# Reading a Helical Binder's Interface on a GIY-YIG Domain

The surface that matters here is a shallow, mostly greasy patch on the target: the edge of a strand, the face of a neighbouring helix, and a loop close to the end of the chain. Charged groups sit around its rim. The target is a bacterial GIY-YIG domain-containing protein, and the binder is a 93-residue minibinder made of helices. Every structure here is a computer model, and whether a mutation helps, hurts or leaves binding alone is likewise a computed judgement, not a laboratory result.

Target sequence: MSWVCYLLRCADGTLYCGITNDLDKRLAAHNAGIAAKYTRTRGPVELAYMERCPDKSAALKREMAIKQLTRAEKLALIDSGSIVAA

Starting binder sequence: QNLIKLSSSALRRYLEMIIRAAKSLEKAIKNKDYDKAYKIALKMLRLAMKFEKEAKTKEEKKLANFLFNSAYRLKYKYLVKKKYSEEEKKKKQ

The predicted pose of the binder on its target:
């Protein structure tokens, strides 16, 4: 199990930053429509960004750093992490 | 990123296959063919995992992580778009 730091894009335009050690489980819950009521009524949510971290401490530090970014900087981070421009 | 020197022909072949798949994914996205986009993203993820298993140098492992993260994000994005499109068709029928 590796820790990841991620950004979700919700339908209301908000960007949520979080960490998890089971991204597949978290995303499967959103795909199945059984995630928290907050995200169900704001669906669909997109996984906008992810990065694997070597441990929880690194993930927490990365989460803090990303949360301090402006929206424009978060959007730039999202764009830089894509193989496909669209 | 494409300027990294690769230590084996297997790594080069996987990267070239990923690049070709990315171009096909762009075409599928433009056509709003989200079932095809999802399938291409799955192929890219599998290739990224093979690239990661063969990566040896620090730079190759960094590229492997980039390819994996990017392909994983694309897989999820087009799974969601595929399911949303299918639900909209059911509501209109």

On the target, the strand runs from L47 to R52, the helix offers L23, D24, L27 and N31, and the loop region spans roughly G81 to A85. The starting binder has no reliably predicted placement on this surface. In each round, mutations are made to the best design so far, which we call the baseline.

## Round 1: F to Q at position 66, R to V at position 73

Both positions lie on binder helix 3. With F to Q at position 66 and R to V at position 73, the predicted hold of the binder on the target tightens. The start gives no dependable contacts for comparison, but now binder V73 rests against target L47, Y49 and M50, while Q66 only grazes G81. A small greasy side chain plausibly suits this strand better than a charged one, though the two mutations are not separated. Both carry forward.

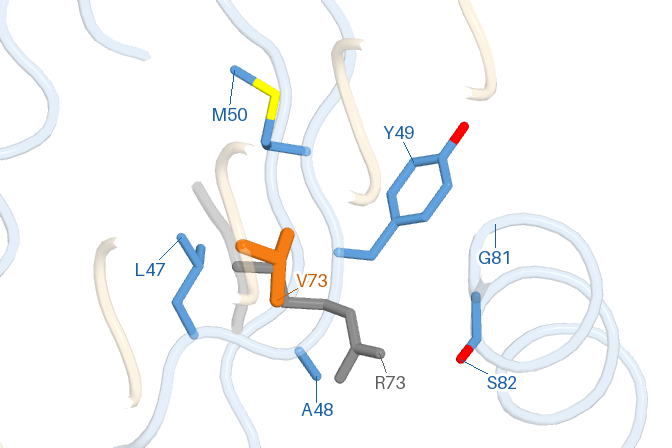
Close-up of R to V at position 73, old side chain gray and new one orange, with target residues L47, A48, Y49, M50, G81 and S82 in blue. These views use one predicted model apiece and draw its polar contacts as dashes; the discussion ignores those that don't recur across predictions.

## Round 2: Y to F at position 72, V to R at position 73

With Y to F at position 72 and V to R at position 73, both on helix 3, the binder likely ranks far below the baseline. In the baseline, binder Y72 touches target L23 and M50 and hydrogen-bonds to D24, and V73 covers the strand. The variant has no trustworthy modelled placement. F cannot make the tyrosine's hydrogen bond, and R brings charge back to a greasy site; either could contribute. The baseline stays.

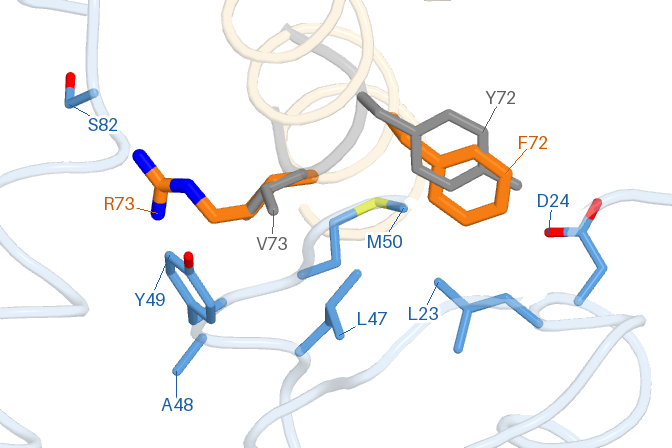
Close-up of Y to F at position 72 and V to R at position 73, with target residues L23, D24, L47, A48, Y49, M50 and S82.

## Round 3: A to V at position 22, F to Y at position 68

Next to the baseline, the variant with A to V at position 22 (helix 1) and F to Y at position 68 (helix 3) is predicted to bind the target better. V22 keeps the light contact A22 had with target I83 and V84. Y68 still lies against target R52 and now reaches M50 too. Elsewhere, binder Y72 gains L47 and K75 forms a salt bridge with D24, while E26 loses V84 and V73 loses M50. An aromatic ring that also tolerates a polar edge seems to fit beside R52, but credit is shared. Both mutations carry forward.

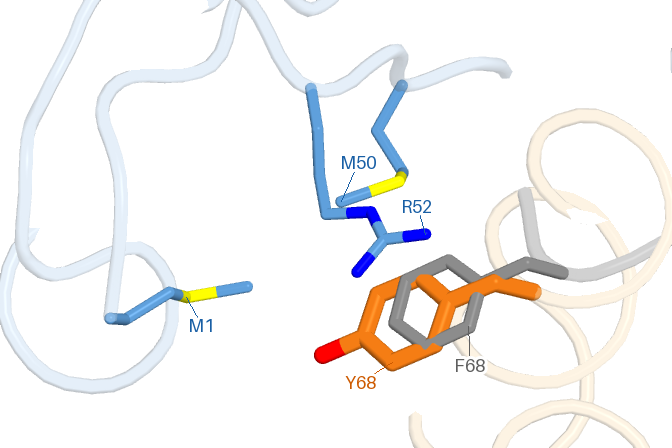
Close-up of F to Y at position 68, with target residues M1, M50 and R52.

## Round 4: E to D at position 52, S to M at position 70, Y to T at position 76

Let's talk about E to D at position 52 on helix 2, with S to M at position 70 and Y to T at position 76 on helix 3. Together they are predicted to hurt binding to the target. D52 keeps the salt bridge to target R52. M70 still touches I83 but loses the serine's hydrogen bond to the backbone of G81. T76 keeps L47 but gives up L27 and the hydrogen bond to N31, probably because it is much smaller than tyrosine. The losses at 70 and 76 are the likelier suspects, though nothing isolates them. The baseline stays.

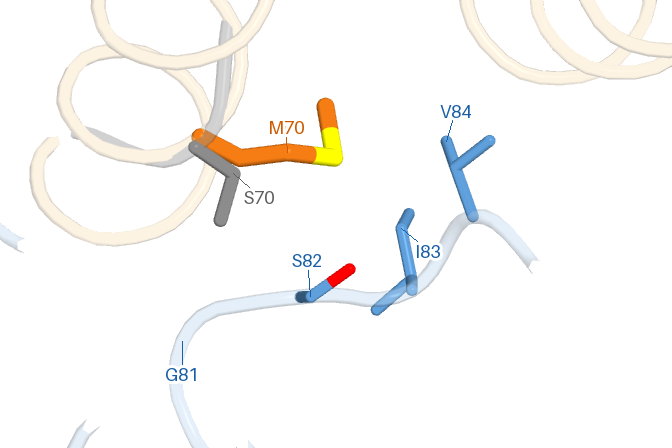
Close-up of S to M at position 70, with target residues G81, S82, I83 and V84.

## Round 5: K to E at position 75

Our model estimated that K to E at position 75, on helix 3, diminished binding. This mutation stands alone, so the result belongs to it. Binder K75 pairs with target D24; E75 has no lasting contact, and it sets negative charge near negative charge. Binder E26 gains V84 and the backbone of A85, and V73 regains M50, but N69 loses its hydrogen bond to the backbone of M50. The gains evidently don't compensate in the prediction. K75 stays in the baseline.

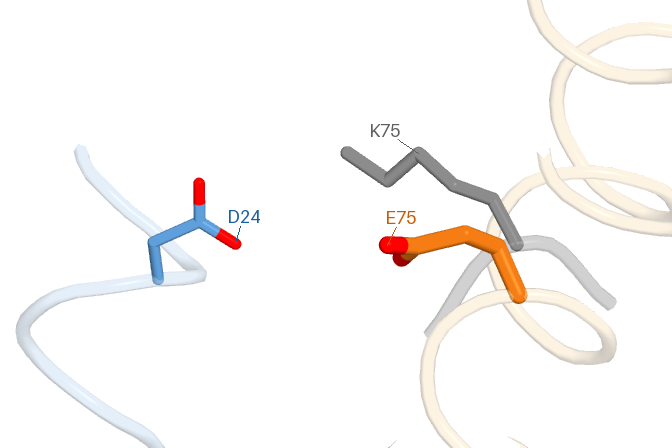
Close-up of K to E at position 75, with target residue D24.

## Round 6: A to L at position 64, V to D at position 73

Against the target, the form with A to L at position 64 and V to D at position 73, both on helix 3, is predicted to perform far worse than the baseline. A64 merely brushes target R52, whereas V73 sits on L47 and Y49. The variant's placement cannot be trusted, so its new contacts can't be read. Putting a charged D against greasy strand residues is a likely problem, but the bulkier L64 may matter too. The baseline stays.

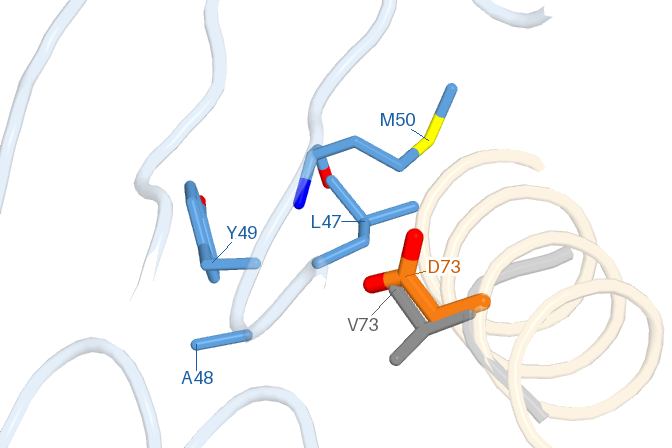
Close-up of V to D at position 73, the variant laid onto the earlier design's pose, with target residues L47, A48, Y49 and M50.

## Round 7: S to L at position 70, L to Y at position 74

With S to L at position 70 and L to Y at position 74, both on helix 3, the predicted hold of the binder on the target loosens greatly. L70 touches target S82 and I83 but cannot replace the serine's hydrogen bond to the backbone of G81. Y74 keeps the contact L74 had with V84. The lost hydrogen bond may contribute, yet the contacts alone don't explain so large a drop. The baseline stays.

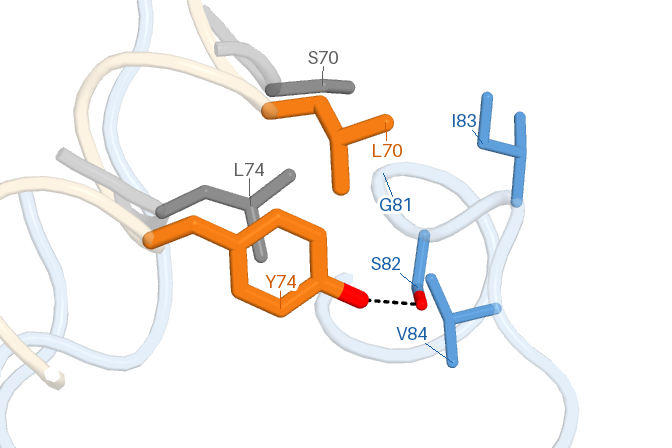
Close-up of S to L at position 70 and L to Y at position 74, with target residues G81, S82, I83 and V84.

## Round 8: M to A at position 44, E to D at position 52, V to M at position 73, K to R at position 75

With M to A at position 44 and E to D at position 52 on helix 2, plus V to M at position 73 and K to R at position 75 on helix 3, the binder likely ranks below the baseline. D52 and R75 preserve their salt bridges to target R52 and D24, and M73 touches even more of the strand, from L47 to M50. But A44 is too short to keep M44's contact with I83, and the whole modelled pose shifts. Binder S70 loses both G81 and I83, and N69 loses the backbone of M50. Which mutation causes the shift is unclear. The baseline stays.

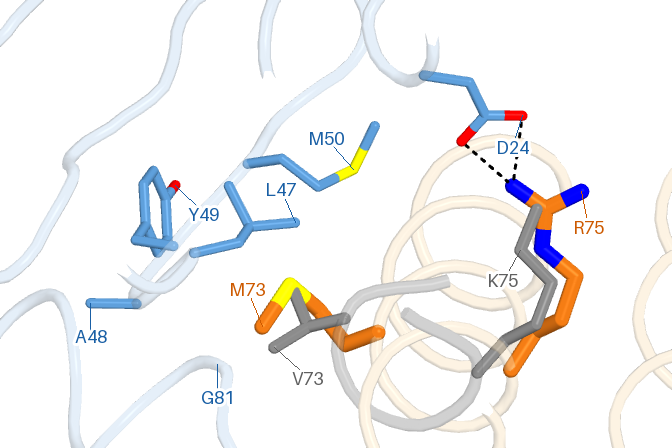
Close-up of V to M at position 73 and K to R at position 75, with target residues D24, L47, A48, Y49, M50 and G81.

## Round 9: Y to M at position 76

Next to the baseline, the variant with Y to M at position 76, on helix 3, is predicted to bind the target about equally well. M76 keeps target L27 and L47 and adds D24, but loses the hydrogen bond to N31. A long greasy side chain apparently makes up for the missing polar contact. With no clear gain, M76 is not adopted, and the baseline keeps Y76.

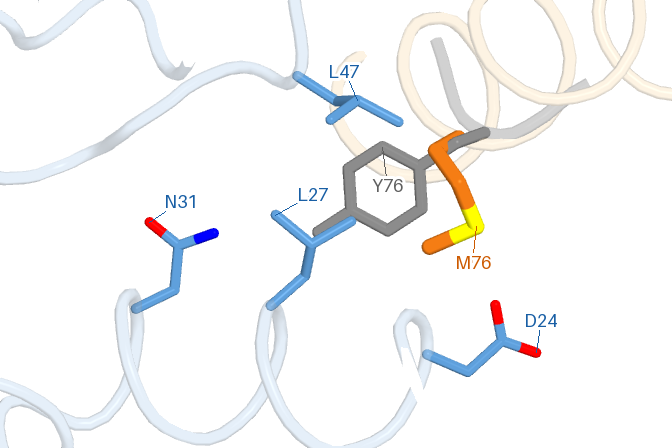
Close-up of Y to M at position 76, with target residues D24, L27, N31 and L47.

## Round 10: E to K at position 26, E to R at position 52, Y to Q at position 72, K to F at position 75

Let's talk about E to K at position 26 on helix 1, E to R at position 52 on helix 2, and Y to Q at position 72 and K to F at position 75 on helix 3. As a set, they are predicted to hurt binding to the target badly. In the baseline, binder E52 pairs with target R52, K75 pairs with D24, and Y72 touches M1, L23, L47 and M50 while hydrogen-bonding to D24. The variant's pose is unreliable. R52 on the binder would face the target's own R52, and F75 has no charge to offer D24, so lost charge pairing is a reasonable partial explanation. The baseline stays.

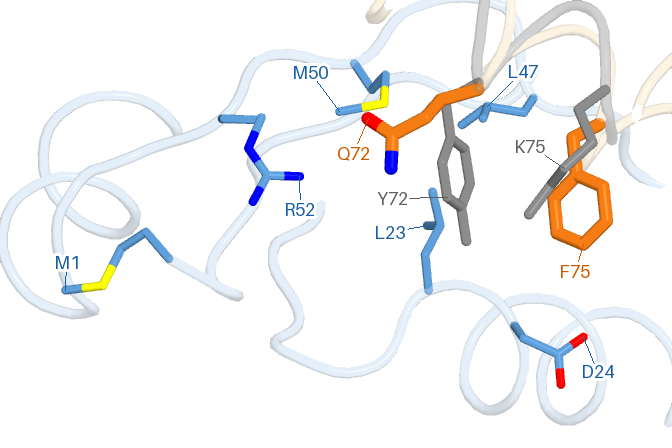
Close-up of Y to Q at position 72 and K to F at position 75, with target residues M1, L23, D24, L47, M50 and R52.

## Round 11: Q to F at position 66

Our model estimated that Q to F at position 66, on helix 3, boosted binding. Q66 has no lasting contact, while F66 covers target G81, S82 and I83. A large greasy ring likely suits this spot better than a polar chain. This restores the starting residue, now beside V73 rather than R73, so round 1's gain is hard to credit to Q66. F66 carries forward.

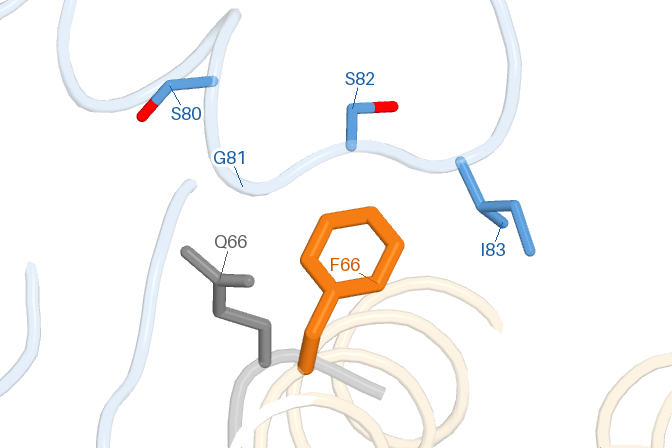
Close-up of Q to F at position 66, with target residues S80, G81, S82 and I83.

## Round 12: Y to D at position 68, V to Y at position 73

Against the target, the form with Y to D at position 68 and V to Y at position 73, both on helix 3, is predicted to perform far worse than the baseline. Binder Y68 lies on target R52, and V73 covers L47 through M50; the variant has no dependable pose. D68 could in principle attract R52, so charge alone doesn't account for the result. Y73 may simply be too large for the strand site. The baseline stays.

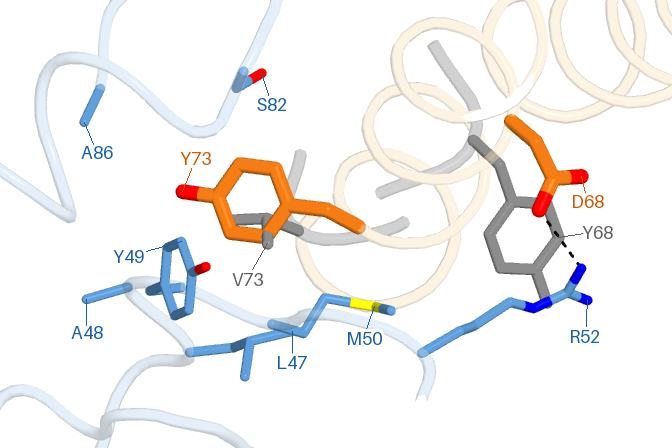
Close-up of V to Y at position 73 and Y to D at position 68, with target residues L47, A48, Y49, M50, R52, S82 and A86.

## Round 13: E to D at position 52, N to D at position 65, K to R at position 77, V to R at position 80

With E to D at position 52 on helix 2, and N to D at position 65, K to R at position 77 and V to R at position 80 on helix 3, the predicted hold of the binder on the target tightens. D52 keeps its salt bridge to target R52, and D65 turns a hydrogen bond with that same residue into a second salt bridge. R77 loses K77's contacts with E46, and R80 trades I34 for light touches on N31, P44 and V45. Added negative charge near R52 is the plainest explanation, though not an isolated one. All four carry forward.

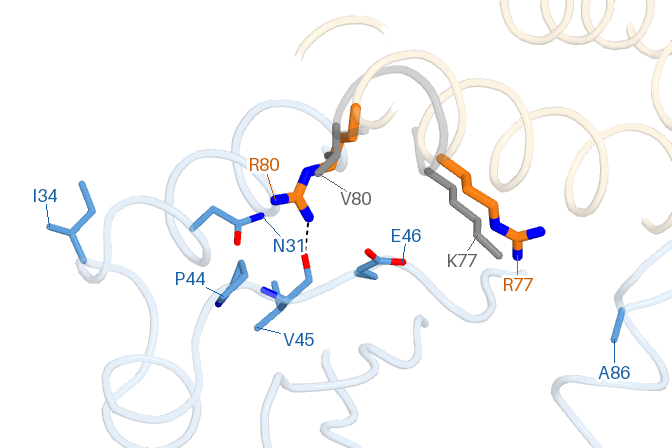
Close-up of V to R at position 80 and K to R at position 77, with target residues N31, I34, P44, V45, E46 and A86.

## Round 14: I to M at position 19, L to F at position 45, L to V at position 63

With I to M at position 19 (helix 1), L to F at position 45 (helix 2) and L to V at position 63 (helix 3), the binder likely ranks above the baseline. M19 lightly meets target I83; F45 and V63 make no steady target contact. Meanwhile binder L25 gains V84, E26 hydrogen-bonds to the backbone of A85, and Y72 does so to the backbone of D24. Any effect of F45 and V63 is presumably indirect, and the contacts don't show which mutation matters. All three carry forward.

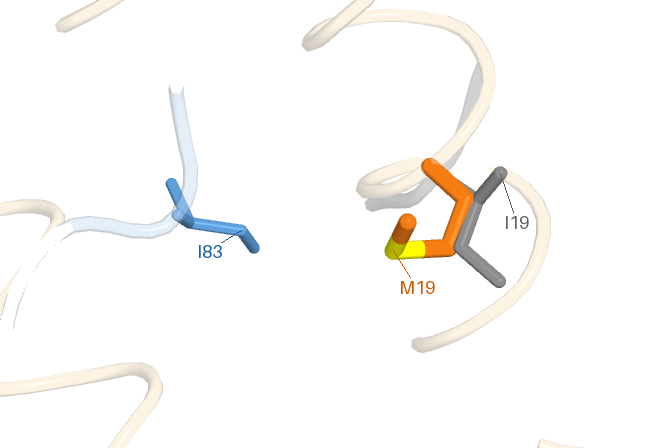
Close-up of I to M at position 19, with target residue I83.

## Round 15: D to Y at position 65, R to I at position 77

Next to the baseline, the variant with D to Y at position 65 and R to I at position 77, both on helix 3, is predicted to bind the target far worse. Y65 hydrogen-bonds to target E51 and the backbone of R52, and I77 gains E46, so contacts are not scarce. What disappears is D65's salt bridge to R52. That loss may contribute, but it hardly explains the size of the drop. The baseline stays.

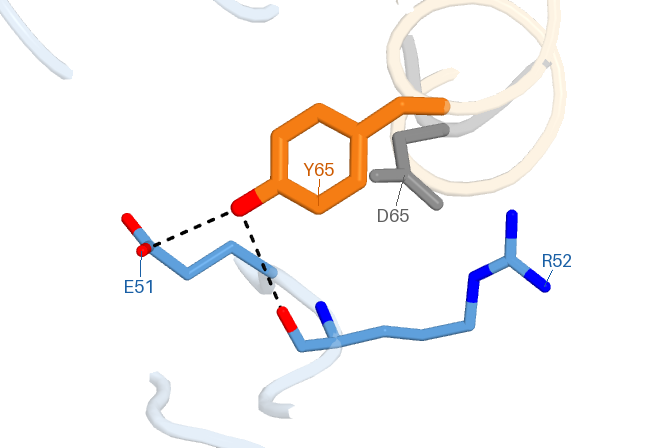
Close-up of D to Y at position 65, with target residues E51 and R52.

## Round 16: M to E at position 19, L to I at position 25

Let's talk about M to E at position 19 and L to I at position 25, both on helix 1. They are predicted to leave binding to the target about the same. E19 loses the faint contact with target I83, I25 touches V84 more lightly, and binder S70 loses its hydrogen bonds to the backbone of G81 and I83. The contacts suggest a cost that the ranking doesn't show. Neither mutation is adopted.

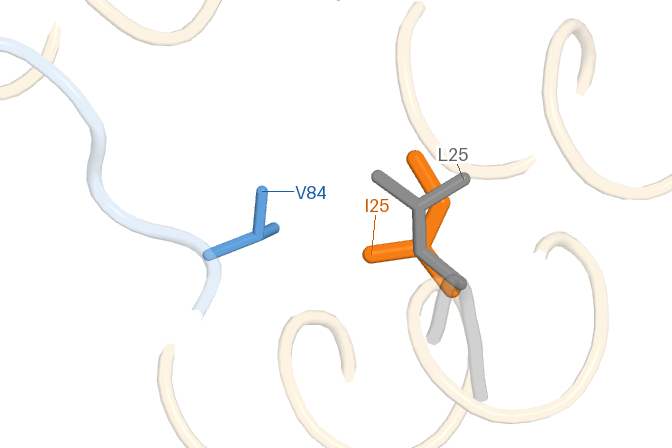
Close-up of L to I at position 25, with target residue V84.

## The final design

The best design overall is the one from round 14, predicted to rank far above the start, with a confidently modelled interface.

Final binder sequence: QNLIKLSSSALRRYLEMIMRAVKSLEKAIKNKDYDKAYKIALKMFRLAMKFDKEAKTKEEKKVADFLYNSAYVLKYRYLRKKKYSEEEKKKKQ

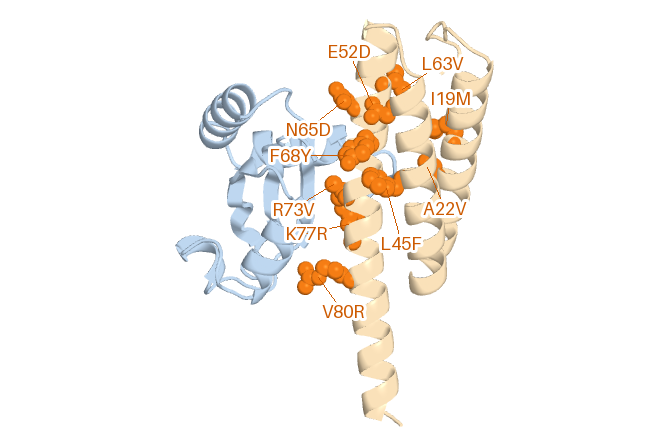
The whole final complex, with the target in pale blue, the binder in pale orange, and side chains that differ from the start as orange spheres.

## What this target wants from a binder

The predictions favor a helix 3 that carries most of the interface. Position 73 wants a compact greasy side chain against target L47, Y49 and M50: V is in every baseline after the start, while variants with R, D, Y or M there all rank lower, though always alongside other mutations. Position 66 favors F over Q against G81 to I83, and that comparison is clean. Position 72 appears to want Y, which combines greasy contact with hydrogen bonding to D24; F and Q fail only in mixed sets.

Charge should complement the rim. K at position 75 suits target D24, and E there is predicted to be worse on its own. Acids at binder positions 52 and 65 suit target R52, with the evidence for D65 coming from combined changes. Position 68 favors an aromatic residue beside R52, and position 76 accepts Y or M.

At position 70, small polar S can reach the loop's backbone, and M or L looks risky, but round 16 shows those hydrogen bonds can vanish without a predicted penalty. Above all, avoid placing charge on the greasy strand or matching like charges at the rim, and don't judge a variant by its number of contacts alone.